# Nanobody edits against a DUF4189 domain-containing protein

The target was a DUF4189 domain-containing protein, possibly a single domain of it. Its site was a patch of strands and loops, mixing aromatic, aliphatic and charged side chains. All structures and binding effects here were computed, not measured in a laboratory.

Target sequence: MASPAARLLATTAALSLLASGSPARAEPAGPNLAAGYATCYGGAKRSYFDTGAWGGEAGTYRTSTRCRDINVRNASEFGTEACVVFVDRTDACNYLTYLPANSGFVTVATNVRDGVSFRIRFSNLRYEYEPLEAYHAF

Starting nanobody: EVQLVESGGGLVQPGGSLRLSCTASGMISSFYLMGWYRQAPGNQRELAATIMSRGGPKYADSVKGRFTISRDKNTVYLQMNSLKPEDTAVYYCHLKQVDRRGRIVEYWGQGTQVTVSS

A model of the two together, with the target as the first chain:
Amino acid sequence: MASPAARLLATTAALSLLASGSPARAEPAGPNLAAGYATCYGGAKRSYFDTGAWGGEAGTYRTSTRCRDINVRNASEFGTEACVVFVDRTDACNYLTYLPANSGFVTVATNVRDGVSFRIRFSNLRYEYEPLEAYHAF
Amino acid sequence: EVQLVESGGGLVQPGGSLRLSCTASGMISSFYLMGWYRQAPGNQRELAATIMSRGGPKYADSVKGRFTISRDKNTVYLQMNSLKPEDTAVYYCHLKQVDRRGRIVEYWGQGTQVTVSS
């Protein structure tokens, strides 16, 4: 009667051999970074432009500590371009960013201070036939 | 500023084929929609097919499977197969793009006649 207790062994890779060459502690996922991601996308605001409505500007929104950047998710069945209009300073686009159909979140402005008022302007070229739906994390 | 030049219309028998082309010139953005609308006498202008500079085509139900829209740079083509008398219309090239202020602007060609008659 052999009961082989052959349940051995966690093999231990000596991570210390690799890690000895790791000079920079990657900025640990700090509470502020993790908190930003945890609340940033979860607090996204929806915009919806029904078929036939020309509209192409969502907002006005105001940046907060929830996100470091302004991010947009295109939930539409067609691709579009979007830009940020910082409404207290100008009516011009910052720059155009392409959002594929049914995209994930794409950063459309970086390094934006908290408390800045803005709108998202879309190139809504199919407004006669298809609704435009998007989610905005800021 | 933007001009659209169509070609390829004509007279054809039922079951025949035609290929329309339209070239856009002037200040064309990298993101636009081009396509074809058609208007038969006594009717409103209606969509036939469109294509985006980034993205796929859209067809009216009445032409799906018979018409194919394609694009090469600023030129759009409409391959029309299995033509029916009901396809008789003036076909207009159409372009939409966004101007520097973020407004949608539209441009139309002069139209090219397609006649399907036995």
């Amino acid at each position: 009667m052999a009961s082989p207790a052959a349940r051995l062994l966690a093999t231990t890779a000596a991570l210390s051999l690799l890690a000895s060459g790791s000079p920079a502690r990657a900025e640990p996922a700090g509470p502020n970074l993790a908190a930003g991601y945890a609340t940033c996308y979860g607090g996204a605001k929806r915009s919806y432009f029904d078929t036939g409505a020309w509209g192409g500007e969502a907002g006005t929104y105001r940046t907060s500590t929830r996100c470091r950047d302004i991010n947009v998710r295109n939930a539409s069945e067609f691709g579009t371009e979007a830009c940020v209009v910082f409404v207290d300073r100008t009516d011009a686009c910052n720059y155009l960013t392409y959002l594929p159909a049914n995209s994930g979140f794409v950063t459309v402005a970086t390094n934006v201070r908290d408390g800045v008022s803005f709108r998202i302007r879309f190139s809504n070229l199919r407004y006669e036939y298809e609704p435009l739906e998007a989610y905005h994390a800021f | 500023e933007v001009q659209l030049v169509e070609s390829g219309g004509g007279l054809v028998q039922p079951g025949g084929s035609l290929r329309l082309s339209c070239t856009a010139s002037g200040m064309i953005s990298s993101f636009y929609l081009m396509g074809w609308y058609r208007q038969a006498p006594g009717n409103q202008r209606e969509l036939a097919a469109t294509i985006m500079s980034r993205g796929g085509p859209k067809y009216a139900d009445s032409v799906k499977g018979r018409f194919t829209i394609s694009r090469d740079k600023n030129t759009v083509y409409l391959q029309m197969n299995s033509l029916k008398p009901e396809d008789t219309a003036v076909y207009y090239c159409h372009l939409k793009q966004v101007d520097r202020r973020g407004r949608i602007v539209e441009y139309w060609g002069q139209g090219t006649q397609v006649t399907v008659s036995s």

Numbering is sequential along each chain, rather than by an antibody scheme. At the start, the binder's CDR1 lay against the target's Gly79 to Glu81, Tyr98 and Leu125, CDR2 met Arg126 and Tyr129, and CDR3 ran beside Arg121 to Glu128.

Every edit was made in the binder, and each mutant was compared with the parent, the best design up to that point.

## Asp31, Val33 and Ala58

Aspartate in place of Phe31, valine in place of Leu33 and alanine in place of Lys58 were predicted to impair binding severely. The mutant could not be placed reliably on the target. The old side chains had touched the target's Tyr98, Leu125, Arg126 and Tyr129, among others. Every replacement was smaller, so lost packing was a plausible cause, though no single edit could be blamed.

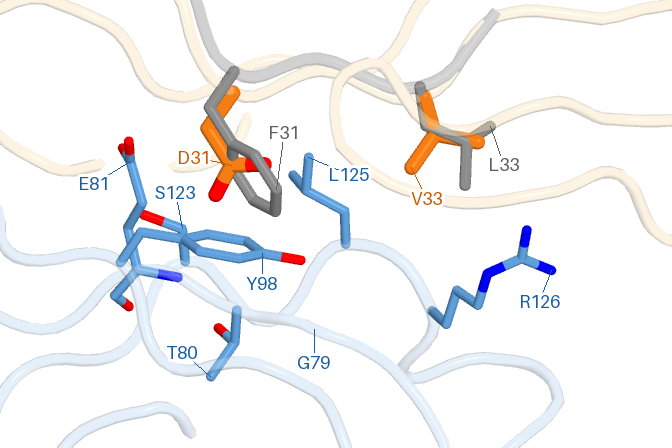
Aspartate in place of Phe31 and valine in place of Leu33, overlaid on the parent's pose near target Tyr98, Leu125 and Arg126, with old side chains gray, new ones orange and target residues blue. Only one of the repeated predictions is pictured each time, with dashes for its possible hydrogen bonds; the description keeps to bonds found in a majority of the models.

## Gly31 and Pro33

With glycine in place of Phe31 and proline in place of Leu33, the binder was expected to fall far short of the parent. No dependable pose emerged. Glycine removed the ring that had rested on the target's Tyr98 and Leu125, while proline restricted the backbone, so CDR1 may have lost both surface and shape.

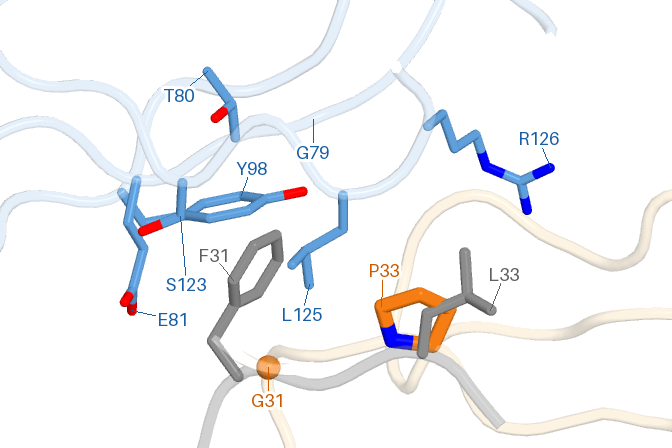
Binder Gly31 and Pro33, overlaid on the parent's pose by target Tyr98, Leu125 and Arg126.

## Ile54 and Tyr58

Following substitution of isoleucine in place of Arg54 and tyrosine in place of Lys58, predicted binding was greatly reduced. These CDR2 positions had met the target's Tyr98 and its Arg126 and Tyr129, respectively. Both lost a flexible, positively charged side chain, but the pose was too uncertain to show which mattered.

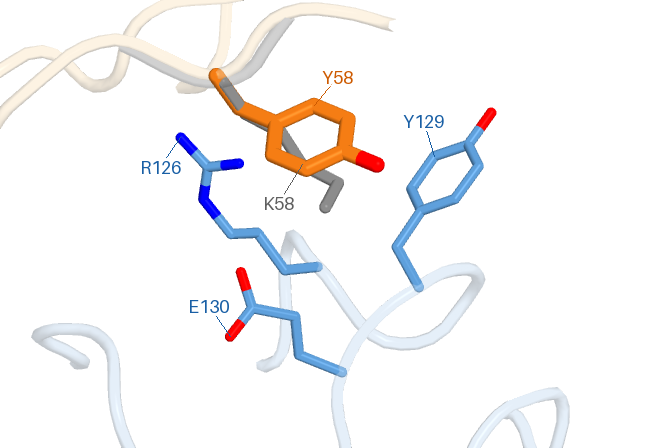
Binder Tyr58, overlaid on the parent's pose by target Arg126, Tyr129 and Glu130.

## Leu52, Lys54 and Asp56

Leucine in place of Met52, lysine in place of Arg54 and aspartate in place of Gly56 were predicted to improve binding. Leu52 touched the target's Gly79, where methionine had touched Leu125 and Arg126. Lys54 stayed against the target's Tyr98, and Asp56 kept the backbone hydrogen bond to its Arg126. The binder's Arg101 lost a backbone hydrogen bond to the target's Arg121.

These contacts did not explain the gain, although an acid near Arg126 may have been electrostatically favorable. All three edits were carried forward.

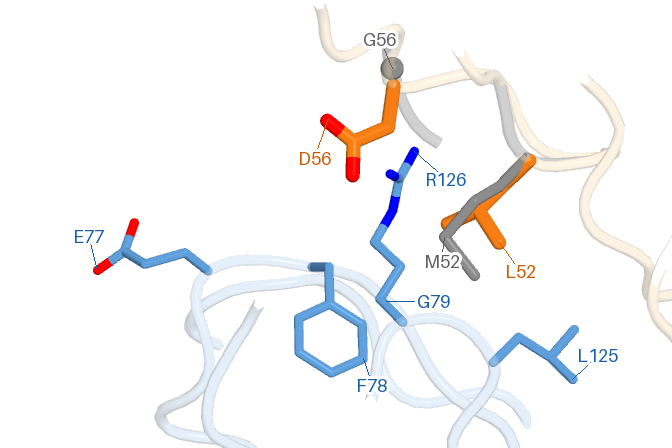
Binder Leu52 and Asp56 near target Gly79, Leu125 and Arg126, with the old binder overlaid on the new pose.

## Glu31

With glutamate in place of Phe31, the binder was predicted to underperform the parent by a wide margin, and its placement became uncertain. The ring had covered the target's Thr80, Glu81, Tyr98, Ser123 and Leu125. Glutamate presumably gave up that broad packing while bringing a like charge toward Glu81.

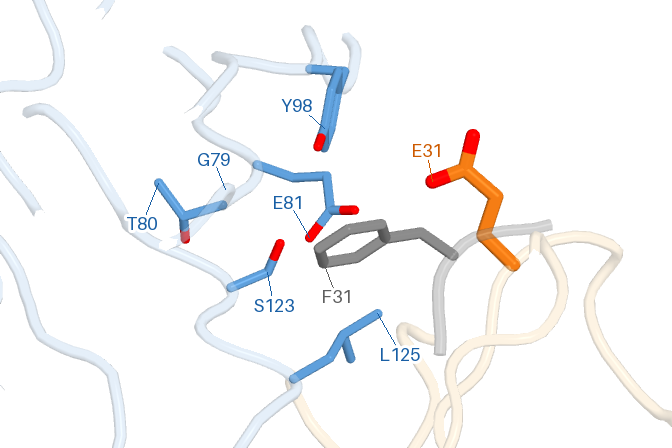
Binder Glu31 with target Glu81, Tyr98, Ser123 and Leu125.

## Ile33, Asp51 and Lys52

With isoleucine in place of Leu33, aspartate in place of Ile51 and lysine in place of Leu52, modelled binding dropped sharply. No trustworthy pose remained. Ile51 had only grazed the target, so a charge there may have disturbed the nanobody's own fold. Altered branching at position 33, or a positive charge near the target's Arg126, could also have contributed.

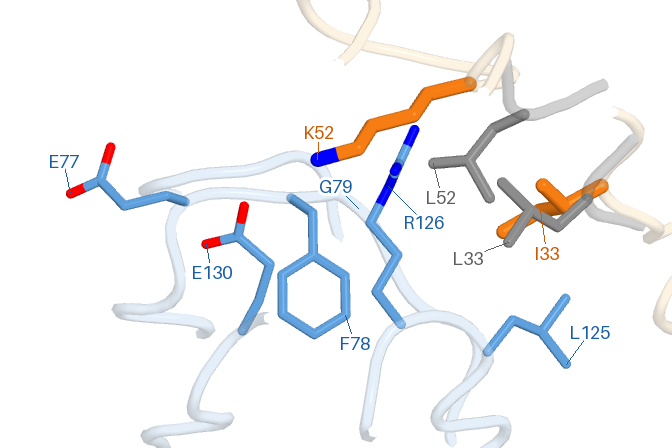
Binder Ile33 and Lys52, overlaid on the parent's pose by target Gly79, Leu125 and Arg126.

## Met31 and Ile98

Methionine in place of Phe31 and isoleucine in place of Val98 were expected to weaken binding greatly. The pose shifted. Met31 kept the target's Ser123 but left Thr80, Glu81, Tyr98 and Leu125 for a patch around Cys83, Leu96 and Phe122. Ile98, in CDR3, added the target's Leu125.

The binder's Asp56 gained a salt bridge to the target's Arg126, while framework Leu47 lost the target's Tyr129. The new contacts apparently could not make up for the original seating.

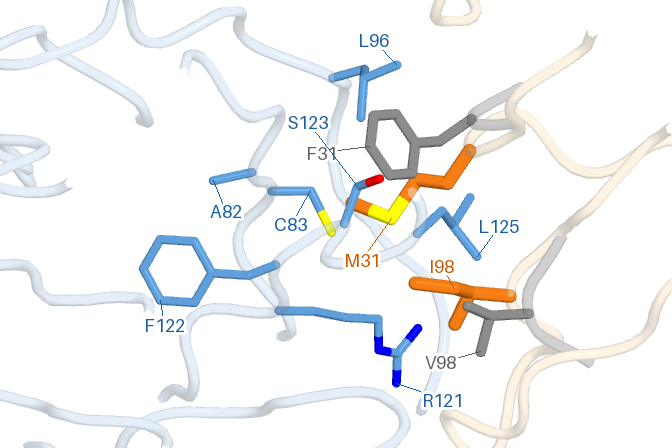
Binder Met31 and Ile98 by target Cys83, Leu96, Phe122 and Leu125, with the old binder overlaid on the new pose.

## Phe33

With phenylalanine in place of Leu33, the binder was expected to trail the parent badly. It found no reliable pose. Leucine had fitted against the target's Leu125 and Arg126, and this lone edit suggested that hydrophobicity was not enough there: shape seemed to matter too.

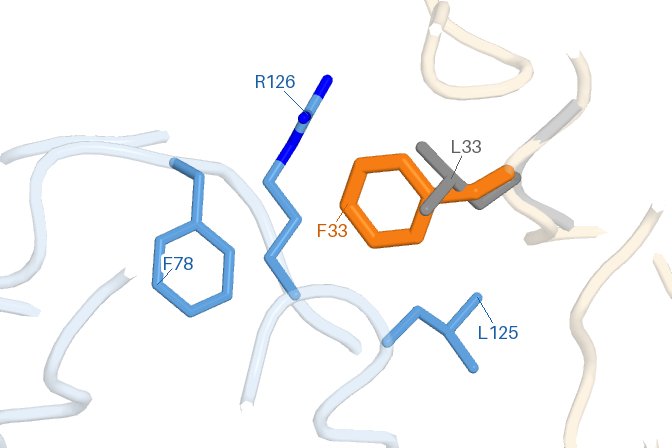
Binder Phe33, overlaid on the parent's pose by target Phe78, Leu125 and Arg126.

## Trp102

Following introduction of tryptophan in place of Gly102, predicted binding was enhanced. Glycine had made no lasting contact from this CDR3 position. Tryptophan lay against the target's Trp54 to Glu57 and Arg121, and hydrogen-bonded to the backbone of Phe122.

A large ring suits aromatic and arginine neighbors, and the added surface likely outweighed the contact that the binder's Ile104 lost with the target's Leu125. The edit was kept.

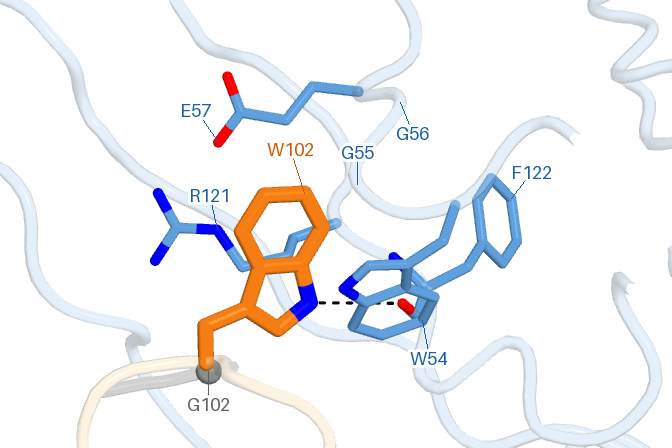
Binder Trp102 with target Trp54 to Glu57, Arg121 and Phe122.

## Glu51 and Val54

Glutamate in place of Ile51 and valine in place of Lys54 were predicted to impair binding severely. The model gave no dependable placement. An acid at position 51 may again have unsettled CDR2, or valine may have been too short to reach the target's Tyr98.

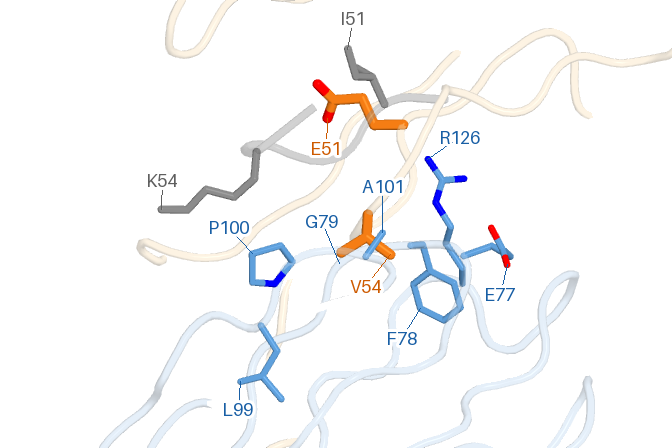
Binder Glu51 and Val54, overlaid on the parent's pose by target Phe78, Ala101 and Arg126.

## Phe58 and Tyr97

With phenylalanine in place of Lys58 and tyrosine in place of Gln97, the binder was predicted to outbind the parent. Lysine had touched the target's Arg126 and formed a salt bridge with Glu130. Phenylalanine gave up the bridge but contacted both residues and Tyr129, while the binder's Leu52 also came against Arg126.

Tyr97, like glutamine, only brushed the target's Leu125. Ring packing at position 58 was therefore the likelier explanation, but neither edit was tested alone. Both entered the parent.

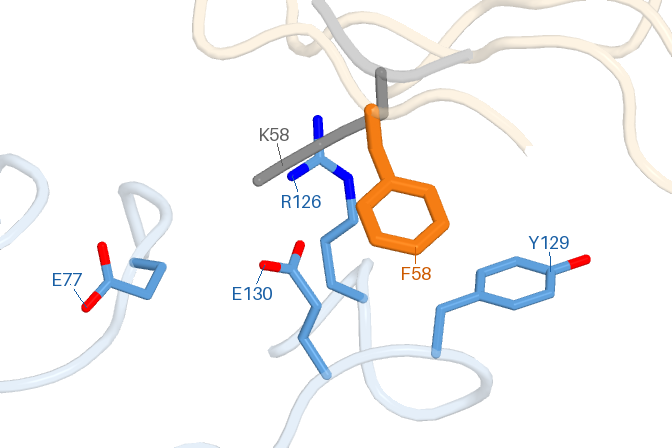
Binder Phe58 with target Arg126, Tyr129 and Glu130.

## Phe32, Ser55 and Leu56

With phenylalanine in place of Tyr32, serine in place of Gly55 and leucine in place of Asp56, computed binding fell steeply. The pose was unresolved. The first two positions had scarcely met the target, whereas Asp56 by then touched its Phe78 and hydrogen-bonded to the Gly79 backbone. Leucine's side chain could not form that bond, though losing glycine's flexibility may also have hurt.

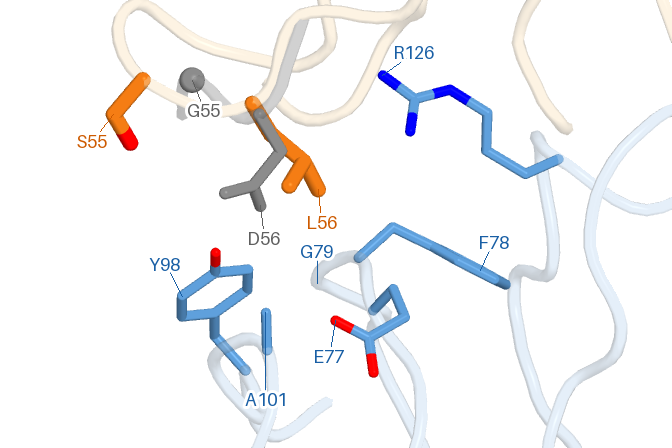
Binder Ser55 and Leu56, overlaid on the parent's pose by target Phe78, Gly79 and Arg126.

## Met96 and Val103

Methionine in place of Lys96 and valine in place of Arg103 were expected to impair binding. Methionine preserved packing against the target's Leu125 and Tyr127, but lost the salt bridge to Glu128 and the hydrogen bond to the Leu125 backbone. The binder's Phe58 also left the target's Arg126, while Trp102 picked up its Phe122. Arg103 had been marginal to the interface, so the missing lysine amine seemed the likelier cause.

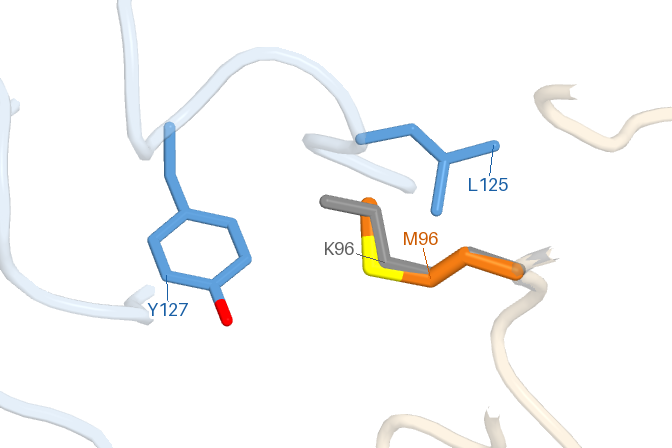
Binder Met96 by target Leu125 and Tyr127, with the old binder overlaid on the new pose.

## Tyr31, Leu58 and Arg104

With tyrosine in place of Phe31, leucine in place of Phe58 and arginine in place of Ile104, the binder was expected to do far worse than the parent. Tyr31 kept the old contacts and added a hydrogen bond to the target's Gly79 backbone. Arg104 still met the target's Trp54 and Tyr127. Leu58 lost the target's Glu130, and the binder's Trp102 lost Trp54. These modest changes did not account for so large a drop.

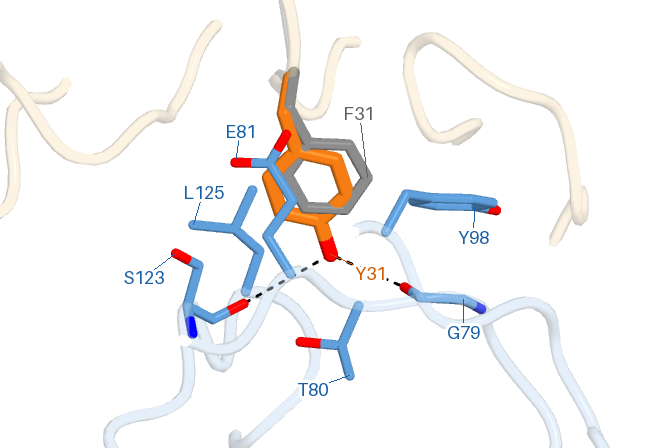
Binder Tyr31 with target Gly79, Glu81, Tyr98 and Leu125.

## Arg50 and Phe57

Following substitution of arginine in place of Thr50 and phenylalanine in place of Pro57, predicted binding was much reduced. No credible pose was found. Both old residues had sat at the fringe of the target's Arg126, where extra bulk or another positive charge may have been unwelcome.

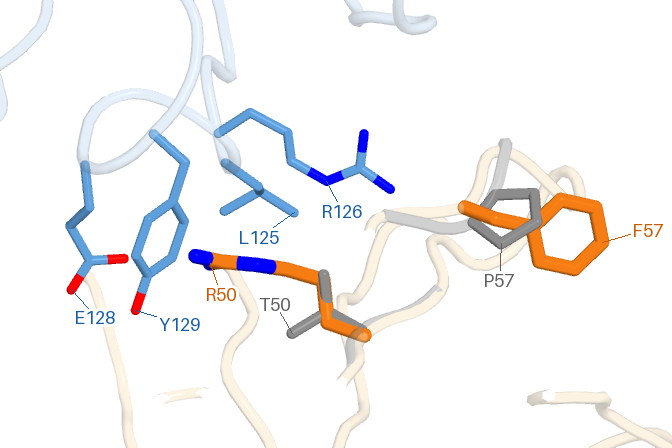
Binder Arg50 and Phe57, overlaid on the parent's pose by target Leu125, Arg126 and Tyr129.

## Tyr56

Tyrosine in place of Asp56 was predicted to weaken binding greatly. The ring reached the target's Tyr98, but contact with Phe78 and the hydrogen bonds to Gly79 and Arg126 disappeared. Framework Tyr37 also lost its hydrogen bond to the target's Tyr129. This position appeared to need a compact residue.

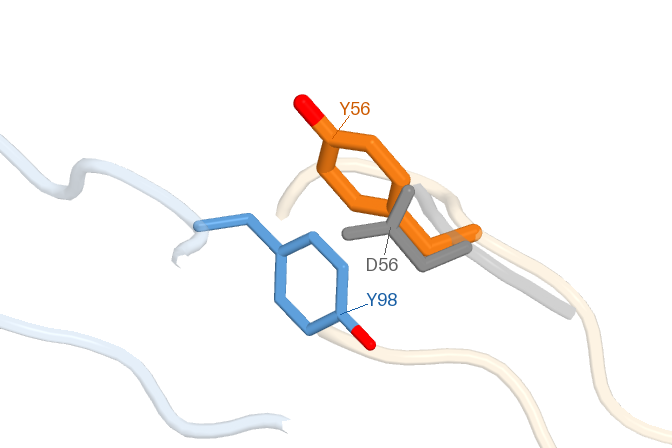
Binder Tyr56 with target Tyr98.

## Tyr102

With tyrosine in place of Trp102, the binder was predicted to track the parent closely. In this parent, tryptophan rested on the target's Trp54, Cys83, Cys93, Leu96 and Arg121. Tyrosine retained Trp54 and Arg121 and hydrogen-bonded to the backbones of the target's Gly56 and Phe122, while the binder's Leu33 lost Arg126. New polar bonds may have offset reduced packing. Tryptophan was retained.

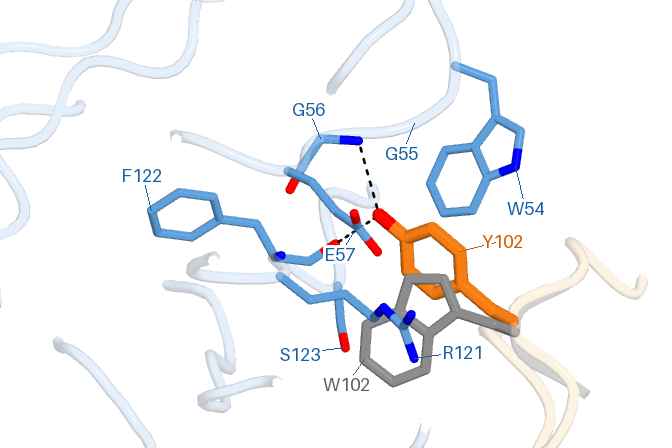
Binder Tyr102 with target Trp54, Gly56, Arg121 and Phe122.

## Tyr33, Trp58 and Leu102

With tyrosine in place of Leu33, tryptophan in place of Phe58 and leucine in place of Trp102, modelled binding was greatly reduced. The binder could not be positioned with confidence. A ring at position 33 had already fared badly alone and might have sufficed to explain this, leaving the other edits' effects unknown.

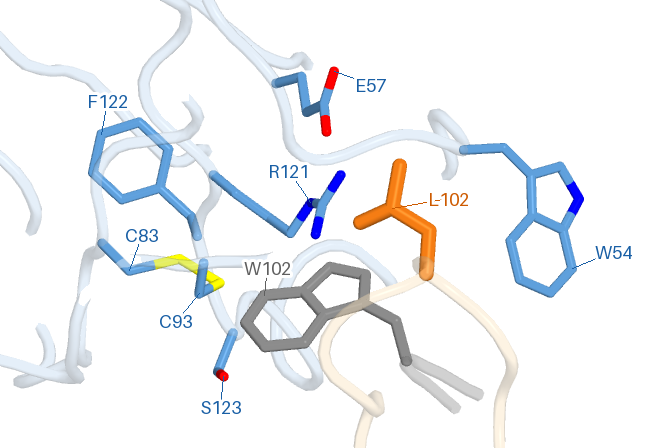
Binder Leu102 with target Trp54, Cys83, Cys93 and Arg121.

## The resulting design

The best design carried Leu52, Lys54, Asp56, Phe58, Tyr97 and Trp102. It was predicted to bind far better than the starting nanobody, with a confidently modelled interface.

Final sequence: EVQLVESGGGLVQPGGSLRLSCTASGMISSFYLMGWYRQAPGNQRELAATILSKGDPFYADSVKGRFTISRDKNTVYLQMNSLKPEDTAVYYCHLKYVDRRWRIVEYWGQGTQVTVSS

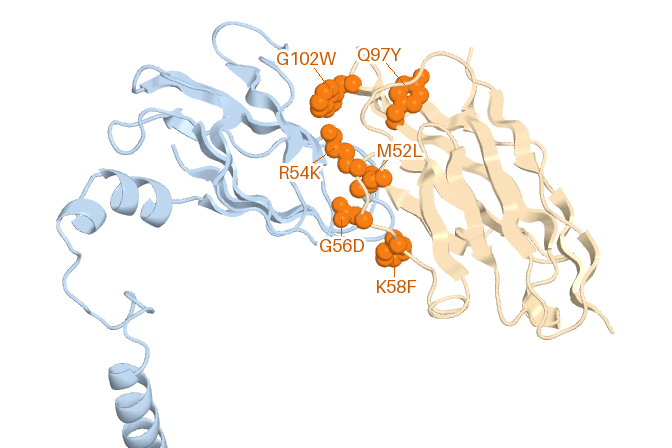
The whole final complex, with the target pale blue, the binder pale orange and side chains differing from the start as orange spheres.

## What this target wants from a binder

In CDR1, the predictions favored phenylalanine at position 31, spread across the target's Tyr98 and Leu125, and leucine at 33, against its Leu125 and Arg126. In CDR2 they favored compact aspartate at 56, bonded to the target's Gly79 and Arg126. Leu52, Lys54 and Phe58 completed that face, although each was supported only by combined edits. Framework Tyr37 and Leu47 met the target's Tyr129.

In CDR3, the predictions favored tryptophan or tyrosine at 102, against the target's Trp54 and Arg121, with Val98 and Ile104 packing nearby. Lysine seemed preferable at 96, where it paired with the target's Glu128.

The clearest things to avoid, each predicted to be costly alone, were glutamate at 31, phenylalanine at 33 and tyrosine at 56. Acids at 51 and added bulk at 50 and 57 were also suspect, but were seen only in combinations.